# Designing a nanobody against a Pontibacter ketosteroid isomerase-like protein

The binder covered a patch of β-strands carrying aromatic side chains, bordered by loops and the charged C-terminal tail. The target was a ketosteroid isomerase-like protein from Pontibacter, and the binder was a 119-residue nanobody. All structures and binding effects here were computed, and none was tested experimentally.

Target sequence: MKLTLLLALLLCALQAANTRDEALEDLANAEHRFAATSVKKGFHQAFVEHLAGDGLVFAPSPTNGKKLHAEAPESKALLTWYPAYADISSSLDWGYTTGPYAFKAAPEDTATAGAGFYLSVWKKQPDGQWKVAIDMGNSFAPNLLKEEVYRPAPAPENKPAKGTTEGLLTQDVKPVQPYFEETLIYRHGAYPVKYKDVIIEPAANVRYSNLGHDLSPAADMAYTYGRYSQPTAKGTETGYYLKVWRVLGGEWRLVAHNLVPERK

Starting nanobody: QVKLQESGGGLVQPGGSLRLSCASSVPDLIFNFMGWYRQAPGKQRELVAGIWEDGGTYYADSVKGRFTISRDDAKNTVFLQMNSLTTEDTAVYYCNAYYNDASLFEAYWGQGTQVTVSS

Here is the predicted structure of the unmutated complex.
């Protein structure tokens, strides 16, 4: 290989890394703008403005989030959040964000009424704006809140392989899920933990019924959602799931596994 | 539509006691948080006591040791036992409840009940 060709390949690789970092920062900034709108205009208006037109939320089943929030009564409640982690697909037009949230019934309250961790998948729209495609929050007691330091996902060492829709949907409903050490596990009543820190297998005997999915244009990032059931000592728990996936080492792997039980 | 109904307010002498209750129109709905707020004339509303789904409690400094919040496990009803009342406790008391279900965040308010502590 000529020295000139090797230098040109190096410069192209550096430019690609800078472009990814800029796009990931733009996604994180879109999350910050979404959270700022909640403070300035109230959280219902924030969801109306920052969800995609077909964006889904869970209430408790998947539903159109713009419609749900546009029809909600006005609220003086304060919902605040910030990203702890963000990652972006190699096509730079899909990503996900996750972080803690806090809810106060009124902004002046001295106690936080509710807390949890959100999981949002974002898609860049034809007009270039980032909008939320699907969002699922999981809740826990406010005394579990911790300060999170924002961490952007590192660039992958190699260009990700393409996954397939068939491969994704096959993995989505398997009893044994393709966790890896950095998979983030969300459960009601608990602070999210990485799979490497889990003492008890998180999806033991969980059954999944897929309701939908989508893949990034590069097919290296995806989400799946649907219903779940799990036998427990107190009977069968049912609810909804949101999973976020990446292709790692040529295989679909879970980066996020979020289960929210139906409440009565 | 969820509605909260307060009861148990009234007139009481200093040093006396009252017990407030708040019932939900949807007793099967488990709230993440229920709380009592109060507002005296000319003052800002303040959170007085709260109880979370996991049994944790909050009390404002002005009422610690005198007030006790509790809930009826069967009916999603919250109570505020108010002992050693002083004239500074005179206010309208409001019940509040917070419900979260995945992406849904809702807060509900009662109409209020008057507590008057007369010297």
């Amino acid at each position: 290989m000529k020295l000139t060709l090797l230098l040109a390949l190096l410069l192209c690789a550096l430019q690609a890394a800078n472009t990814r970092d800029e796009a990931l920062e733009d996604l994180a900034n879109a999350e910050h703008r979404f959270a700022a709108t909640s403070v300035k205009k109230g959280f219902h208006q924030a969801f109306v403005e920052h969800l995609a037109g077909d964006g889904l939320v869970f209430a408790p089943s998947p539903t159109n989030g713009k419609k749900l929030h546009a029809e909600a009564p006005e609220s003086k409640a304060l919902l605040t959040w910030y990203p702890a982690y963000a990652d972006i697909s190699s096509s730079l037009d899909w990503g996900y964000t996750t972080g803690p949230y806090a809810f106060k019934a009124a902004p002046e309250d001295t106690a936080t009424a509710g807390a949890g961790f959100y999981l949002s998948v974002w898609k860049k729209q034809p007009d270039g704006q980032w909008k939320v495609a699907i969002d699922m929050g999981n809740s826990f007691a406010p005394n579990l809140l911790k300060e999170e330091v924002y961490r952007p996902a590192p660039a992958p060492e190699n260009k990700p392989a393409k996954g397939t829709t068939e491969g994704l949907l096959t993995q989505d409903v398997k009893p044994v899920q393709p966790y890896f050490e950095e998979t983030l596990i969300y459960r009601h009543g608990a602070y999210p933990v990485k799979y490497k820190d889990v003492i008890i297998e998180p999806a033991a005997n969980v059954r999944y019924s897929n309701l939908g999915h989508d893949l990034s244009p590069a097919a290296d990032m995806a989400y799946t959602y649907g219903r779940y059931s799990q036998p427990t000592a107190k009977g069968t728990e049912t609810g909804y799931y949101l999973k976020v996936w990446r292709v790692l080492g040529g295989e679909w792997r879970l980066v996020a596994h979020n289960l929210v039980p139906e409440r009565k | 539509q969820v509605k909260l109904q307060e009861s148990g307010g009234g007139l009481v002498q200093p040093g006396g006691s009252l017990r407030l209750s708040c019932a939900s129109s949807v007793p099967d709905l488990i709230f993440n948080f229920m709380g009592w707020y109060r507002q005296a004339p000319g003052k800002q509303r303040e959170l007085v006591a709260g109880i979370w789904e996991d049994g944790g409690t909050y009390y404002a400094d002005s009422v610690k040791g005198r007030f006790t919040i509790s809930r009826d496990d069967a009916k999603n009803t919250v109570f505020l036992q108010m002992n050693s009342l002083t004239t500074e406790d005179t206010a309208v008391y409001y019940c509040n409840a917070y419900y979260n279900d995945a992406s849904l965040f809702e807060a509900y308010w009662g109409q209020g009940t008057q507590v008057t502590v007369s010297s």

Numbering runs sequentially along each chain rather than following an antibody scheme. Mutations always refer to the nanobody, and each trial was compared with the parent sequence, meaning the best design up to that point.

## Trial 1: F33R + E53K + Y58F

The F33R + E53K + Y58F variant was predicted to bind far worse. In the parent, Phe33 of CDR1 lay against target Ala113. In CDR2, Glu53 formed a salt bridge with target Arg263, and Tyr58 hydrogen-bonded to target Thr110. Burying a charge, reversing another and deleting a hydroxyl could each have hurt, but the variant could not be placed reliably enough to tell.

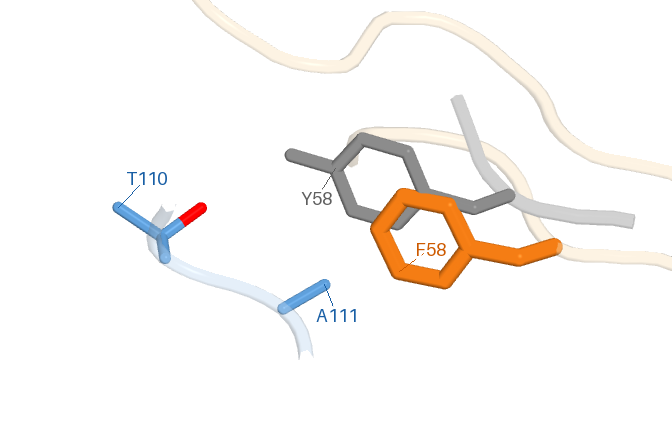
Y58F near target Thr110 and Ala111, with the old side chain in gray, the new one in orange and target residues in blue. These views use one predicted model apiece and draw its polar contacts as dashes; only those that persist from model to model count as bonds in the text.

## Trial 2: A107N

Engineered into the parent sequence, A107N tightened predicted binding. Ala107 in CDR3 touched target Phe103, and asparagine kept that contact while also reaching target Ala105. The longer side chain probably filled spare room at this edge. A107N was carried forward.

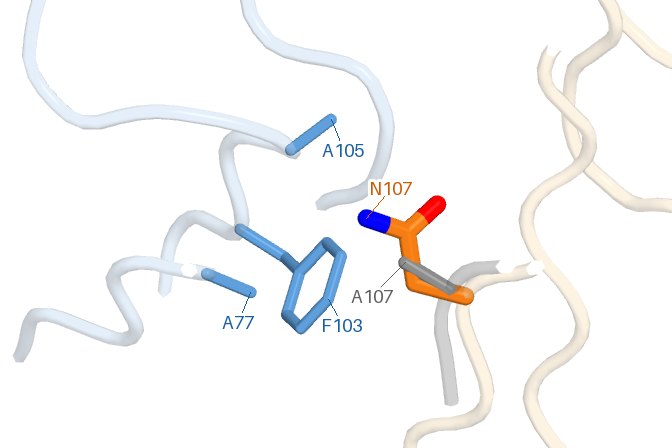
A107N beside target Ala77, Phe103 and Ala105.

## Trial 3: Y58F + Y98W + S103N

Y58F + Y98W + S103N was likely a major setback. The changes removed the hydroxyl of CDR2 Tyr58 and enlarged two CDR3 residues: Tyr98, which rested on target Phe103, Ala113 and Gly114, and Ser103, which hydrogen-bonded to the backbone of target Phe58 and Asp135. Crowding was plausible, but no dependable model of the complex emerged.

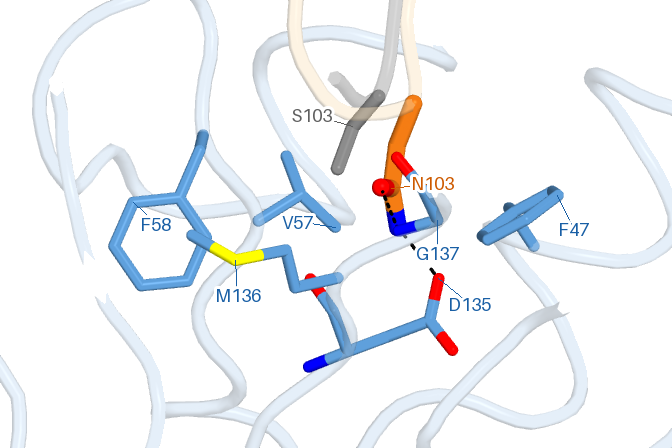
S103N with target Val57, Phe58 and Asp135 through Gly137.

## Trial 4: L29W + Y58D + S103G

The L29W + Y58D + S103G variant was expected to bind much more weakly. Trp29 in CDR1 made fuller contact with target Lys264 than leucine had. However, Asp58 lost the tyrosine's hold on target Thr110 and Ala111, and Gly103 gave up the serine's hydrogen bonds, only grazing target Gly137. Those losses presumably outweighed the gain.

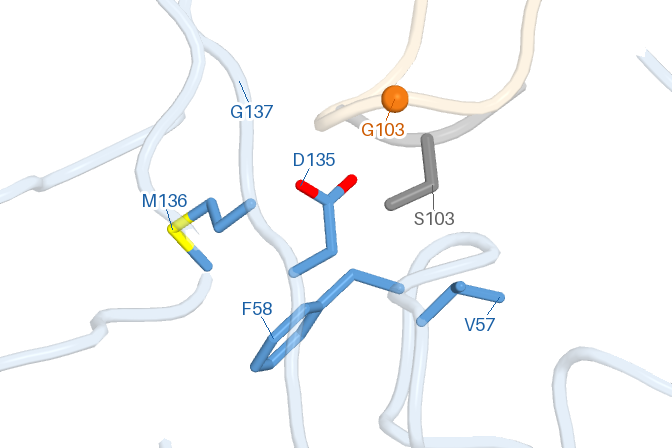
S103G near target Val57, Phe58 and Gly137.

## Trial 5: W52D + Y99F + D101E

Adding W52D + Y99F + D101E loosened modelled binding. Trp52 in CDR2 had covered target Ala111 and Pro142 and hydrogen-bonded to the backbone of Thr112 and Ala113, all of which aspartate forfeited. In CDR3, Phe99 stayed against target Arg263, while Glu101 gained a hydrogen bond to that arginine's backbone. Losing the indole seemed the likeliest cost.

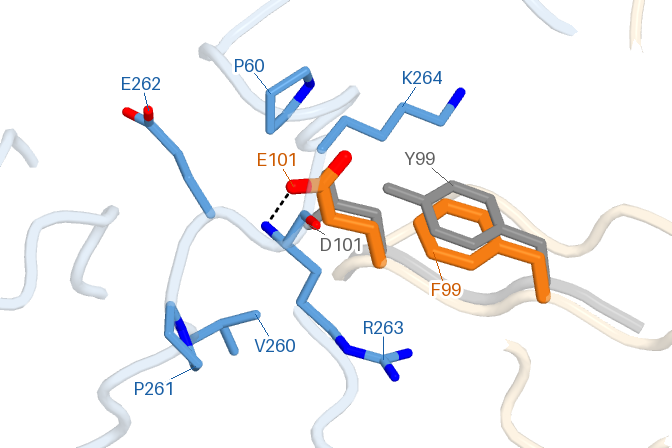
D101E and Y99F near target Pro60, Glu262 and Arg263.

## Trial 6: S103A

S103A was likely a step backward. Alanine kept the main-chain hydrogen bond between CDR3 and target Phe58, but lost the serine's side-chain bonds to the backbone of target Phe58 and Asp135. This suggested that the site favored a polar group able to engage exposed backbone.

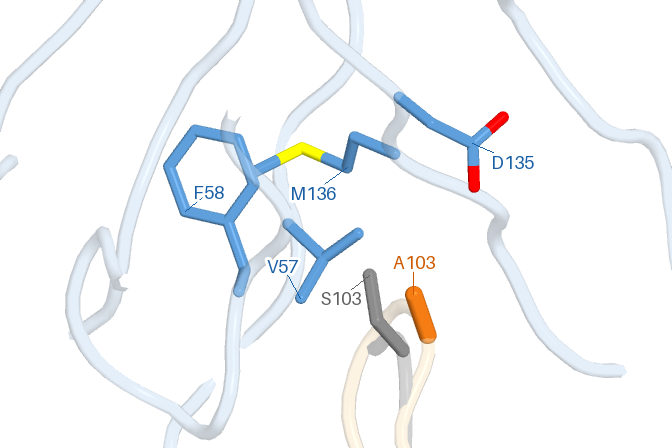
S103A beside target Val57, Phe58 and Asp135.

## Trial 7: Y99M

The Y99M variant was predicted to bind about as well as the parent. Methionine did not maintain the tyrosine's contact with target Arg263, so the ring appeared dispensable. Nearby in CDR3, new contacts from Asn100 to target Tyr101 and from Asp101 to target Pro60 may have compensated.

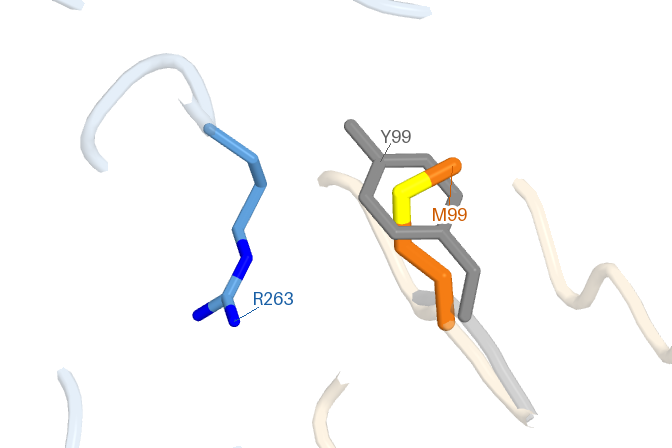
Y99M near target Arg263.

## Trial 8: D54Y

Introduced into the parent sequence, D54Y preserved predicted binding. Asp54 in CDR2 only brushed target Ala141, whereas tyrosine settled against Ala141 and Asn143. Extra contact at this rim evidently added little, and the mutation was not kept.

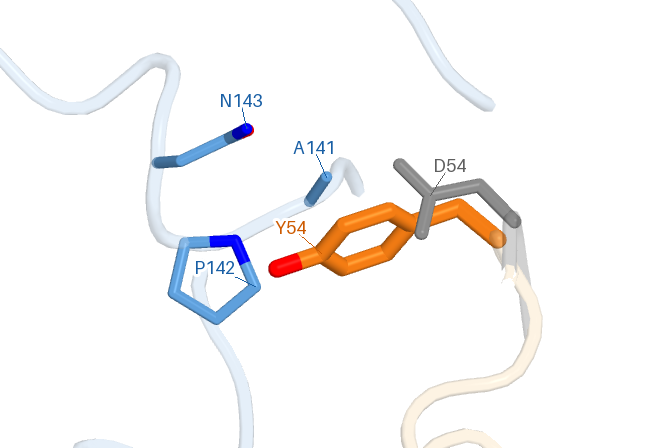
D54Y beside target Ala141, Pro142 and Asn143.

## Trial 9: L29N

L29N was likely a wash. Leucine at this CDR1 position skimmed target Lys264, and asparagine skimmed target Arg263 instead. With so little contact, the change in polarity probably had few consequences.

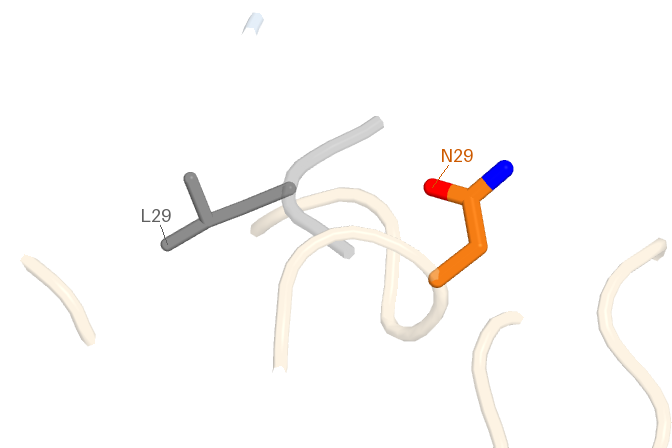
L29N with the old binder laid onto the new pose, and no target residue close enough to draw.

## Trial 10: Y99S

The Y99S variant was predicted to bind far worse. Like methionine, serine lost contact with target Arg263, but here the neighboring nanobody residue Asn100 also lost its backbone hydrogen bond to that arginine. A long side chain at 99 may have helped hold CDR3 in shape.

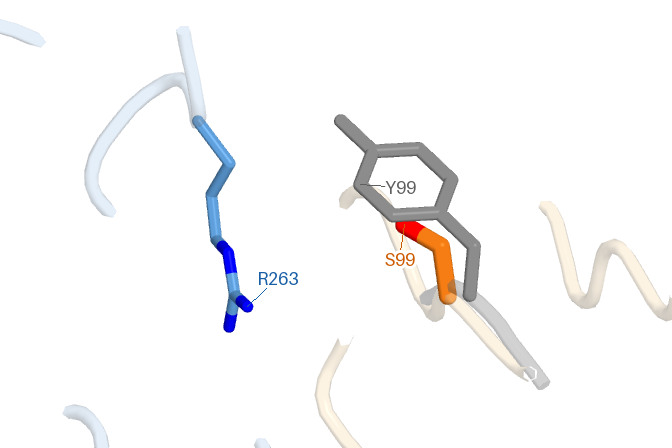
Y99S near target Arg263.

## Trial 11: I30V

Placed in the parent sequence, I30V left computed binding about the same. This CDR1 residue hydrogen-bonded to target Arg263 through its own backbone, which valine could do just as isoleucine had.

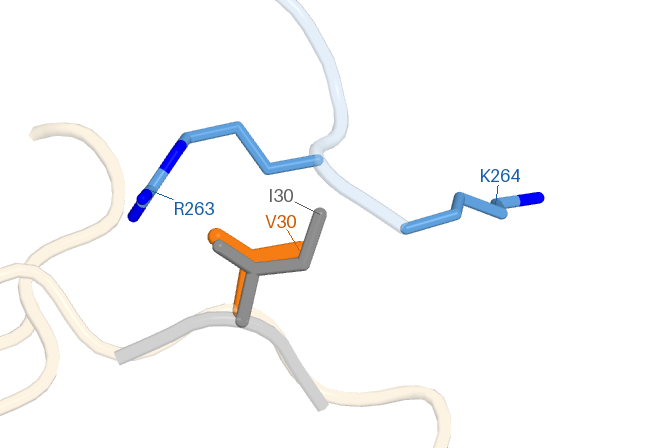
I30V beside target Arg263 and Lys264.

## Trial 12: I30D

I30D was likely neutral. Aspartate retained the backbone bond to target Arg263 and added a main-chain bond with Lys264. It formed no salt bridge with either, consistent with the side chain at 30 mattering little.

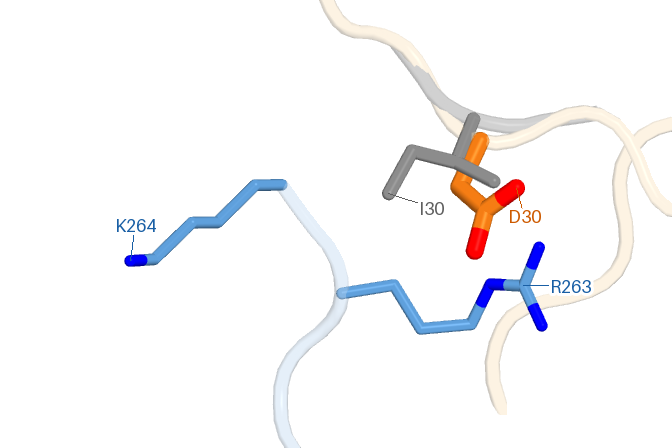
I30D beside target Arg263 and Lys264.

## Trial 13: W52S + Y98F + Y99R

The W52S + Y98F + Y99R variant was expected to bind worse. Ser52 kept none of the tryptophan's contacts, and Phe98 stayed on target Phe103 and Gly114 but left Ala113. Arg99 hydrogen-bonded to the backbone of target Arg263 and Lys264, although it brought two positive charges together. Removing Trp52 was again a suspect, but was never tested alone.

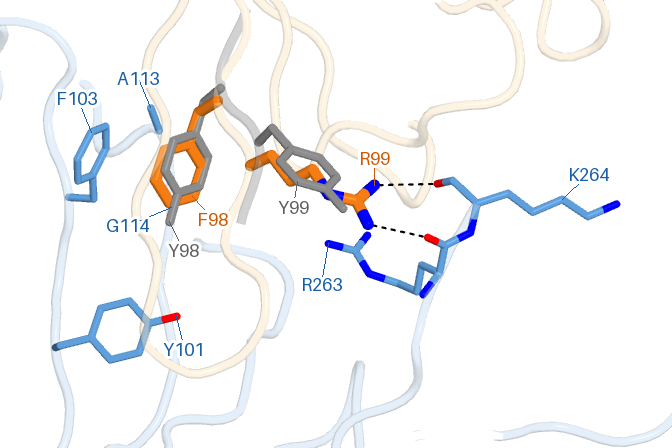
Y98F and Y99R with target Phe103, Ala113, Gly114, Arg263 and Lys264.

## Trial 14: N100D + D101Q + L104I

Engineered into the parent sequence, N100D + D101Q + L104I tightened predicted binding. All three sat in CDR3. Asp100 kept its backbone bond to target Arg263 and added contacts with target Tyr101 and Ser139. Gln101, replacing a loosely engaged aspartate, lay against target Pro60 and hydrogen-bonded to the backbone of Pro261. Ile104 reached target Leu68 as well as Ala59.

Together these gains apparently outweighed nanobody Ser103 slipping away from target Phe58. All three mutations were carried forward.

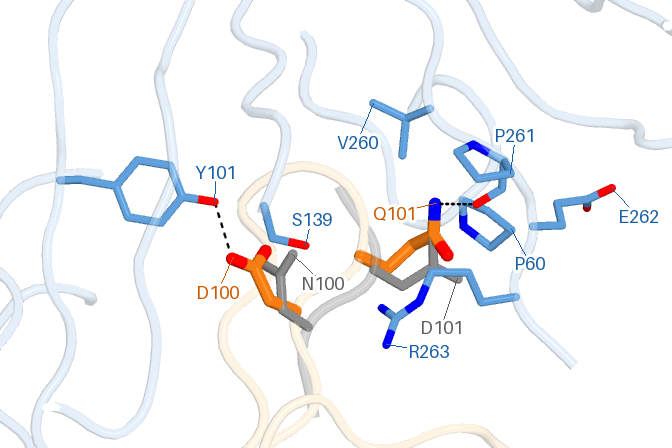
D101Q and N100D near target Pro60, Tyr101, Ser139, Pro261 and Arg263.

## Trial 15: Y98R

Y98R was likely a severe setback. Arginine still touched target Phe103 and Ala113 and hydrogen-bonded to the latter's backbone, but lost Gly114. Nanobody Tyr58 also came away from target Thr110 and Ala111. A flexible, charged side chain was probably a poor substitute for a flat ring on this nonpolar patch.

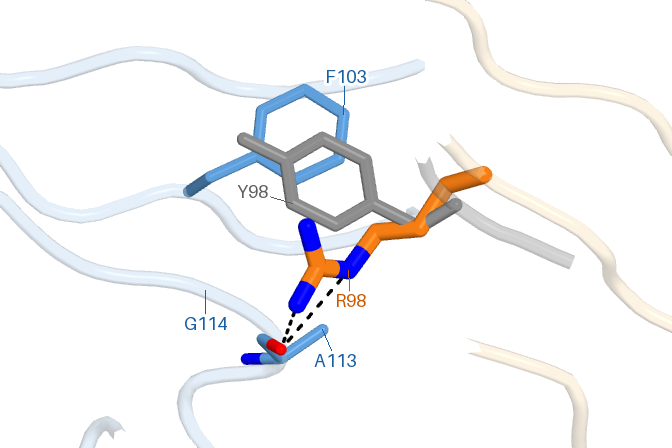
Y98R against target Phe103, Ala113 and Gly114.

## Trial 16: E53L + Y99R + S103D

The E53L + Y99R + S103D variant was predicted to bind better. Leu53 gave up the glutamate's bonds to target His188 and Arg263, while Arg99 traded the tyrosine's packing on Arg263 for a hydrogen bond to the backbone of target Lys264. Asp103 kept the serine's bond to target Gly137, restored the bonds to target Phe58, and nestled against Val57 and Met136.

The renewed grip on these strands may have offset the like charges, with Arg99 near target Arg263 and Asp103 near target Asp135. No single mutation could be credited, and all three were kept.

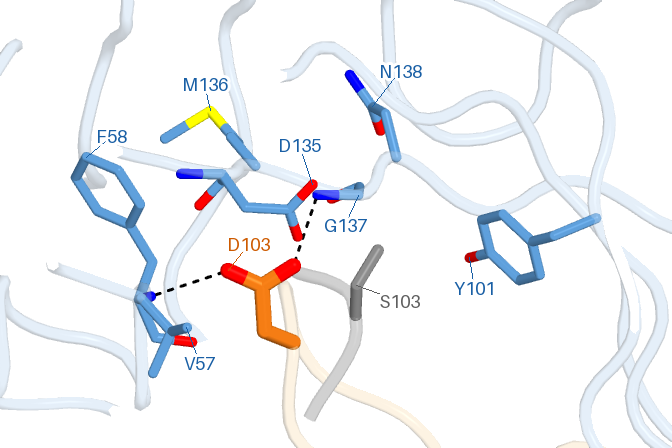
S103D among target Val57, Phe58, Asp135, Met136 and Gly137.

## Trial 17: Y58W

Built into the parent sequence, Y58W preserved modelled binding. Tryptophan still covered target Ala111 but lacked the tyrosine's hydrogen bond to Thr110, suggesting that a large ring could manage without it. Tyr58 was retained.

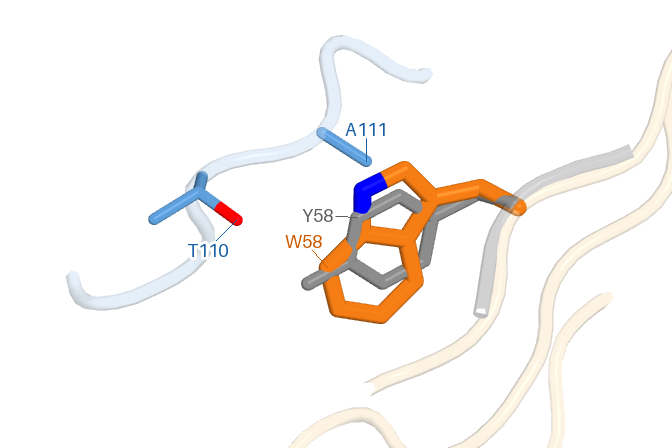
Y58W beside target Thr110 and Ala111.

## The final design

The best design came from trial 16 and carried E53L + Y99R + N100D + D101Q + S103D + L104I + A107N. It was predicted to bind far better than the starting nanobody, with a confidently modelled interface.

Final nanobody: QVKLQESGGGLVQPGGSLRLSCASSVPDLIFNFMGWYRQAPGKQRELVAGIWLDGGTYYADSVKGRFTISRDDAKNTVFLQMNSLTTEDTAVYYCNAYRDQADIFENYWGQGTQVTVSS

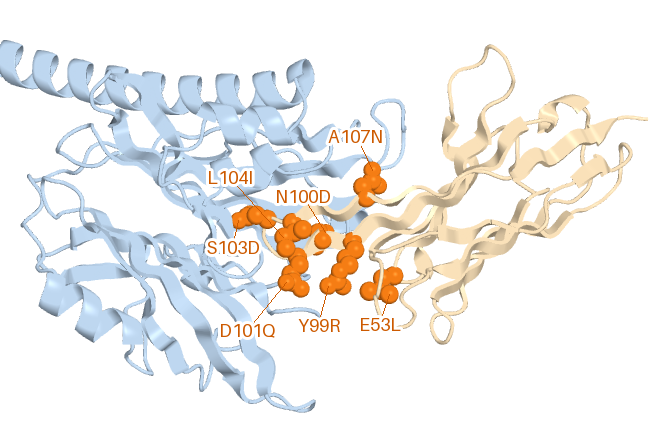
The final complex, with the target in pale blue, the binder in pale orange and side chains that differ from the start as orange spheres.

## What this target wants from a binder

The predictions favored aromatic residues on the nonpolar surface: nanobody Tyr98 on target Phe103, Trp52 between target Ala111 and Pro142, and tyrosine or tryptophan at 58 over target Ala111. Nanobody Phe105, never mutated, sat against target Phe43, Leu79, Tyr101 and Phe103.

Around that core, they favored CDR3 side chains that could hydrogen-bond to exposed target backbone, including serine or aspartate at 103, glutamine at 101 and asparagine at 107. In the final model, nanobody Asp100 supplied a salt bridge to target Arg263. Position 99 appeared to need length more than a ring, while 29, 30 and 54 tolerated the single substitutions tried.

The models argued against arginine at 98, serine at 99 and alanine at 103. Small residues at 52 and aspartate at 58 also looked unfavorable, although that evidence came only from combined mutations.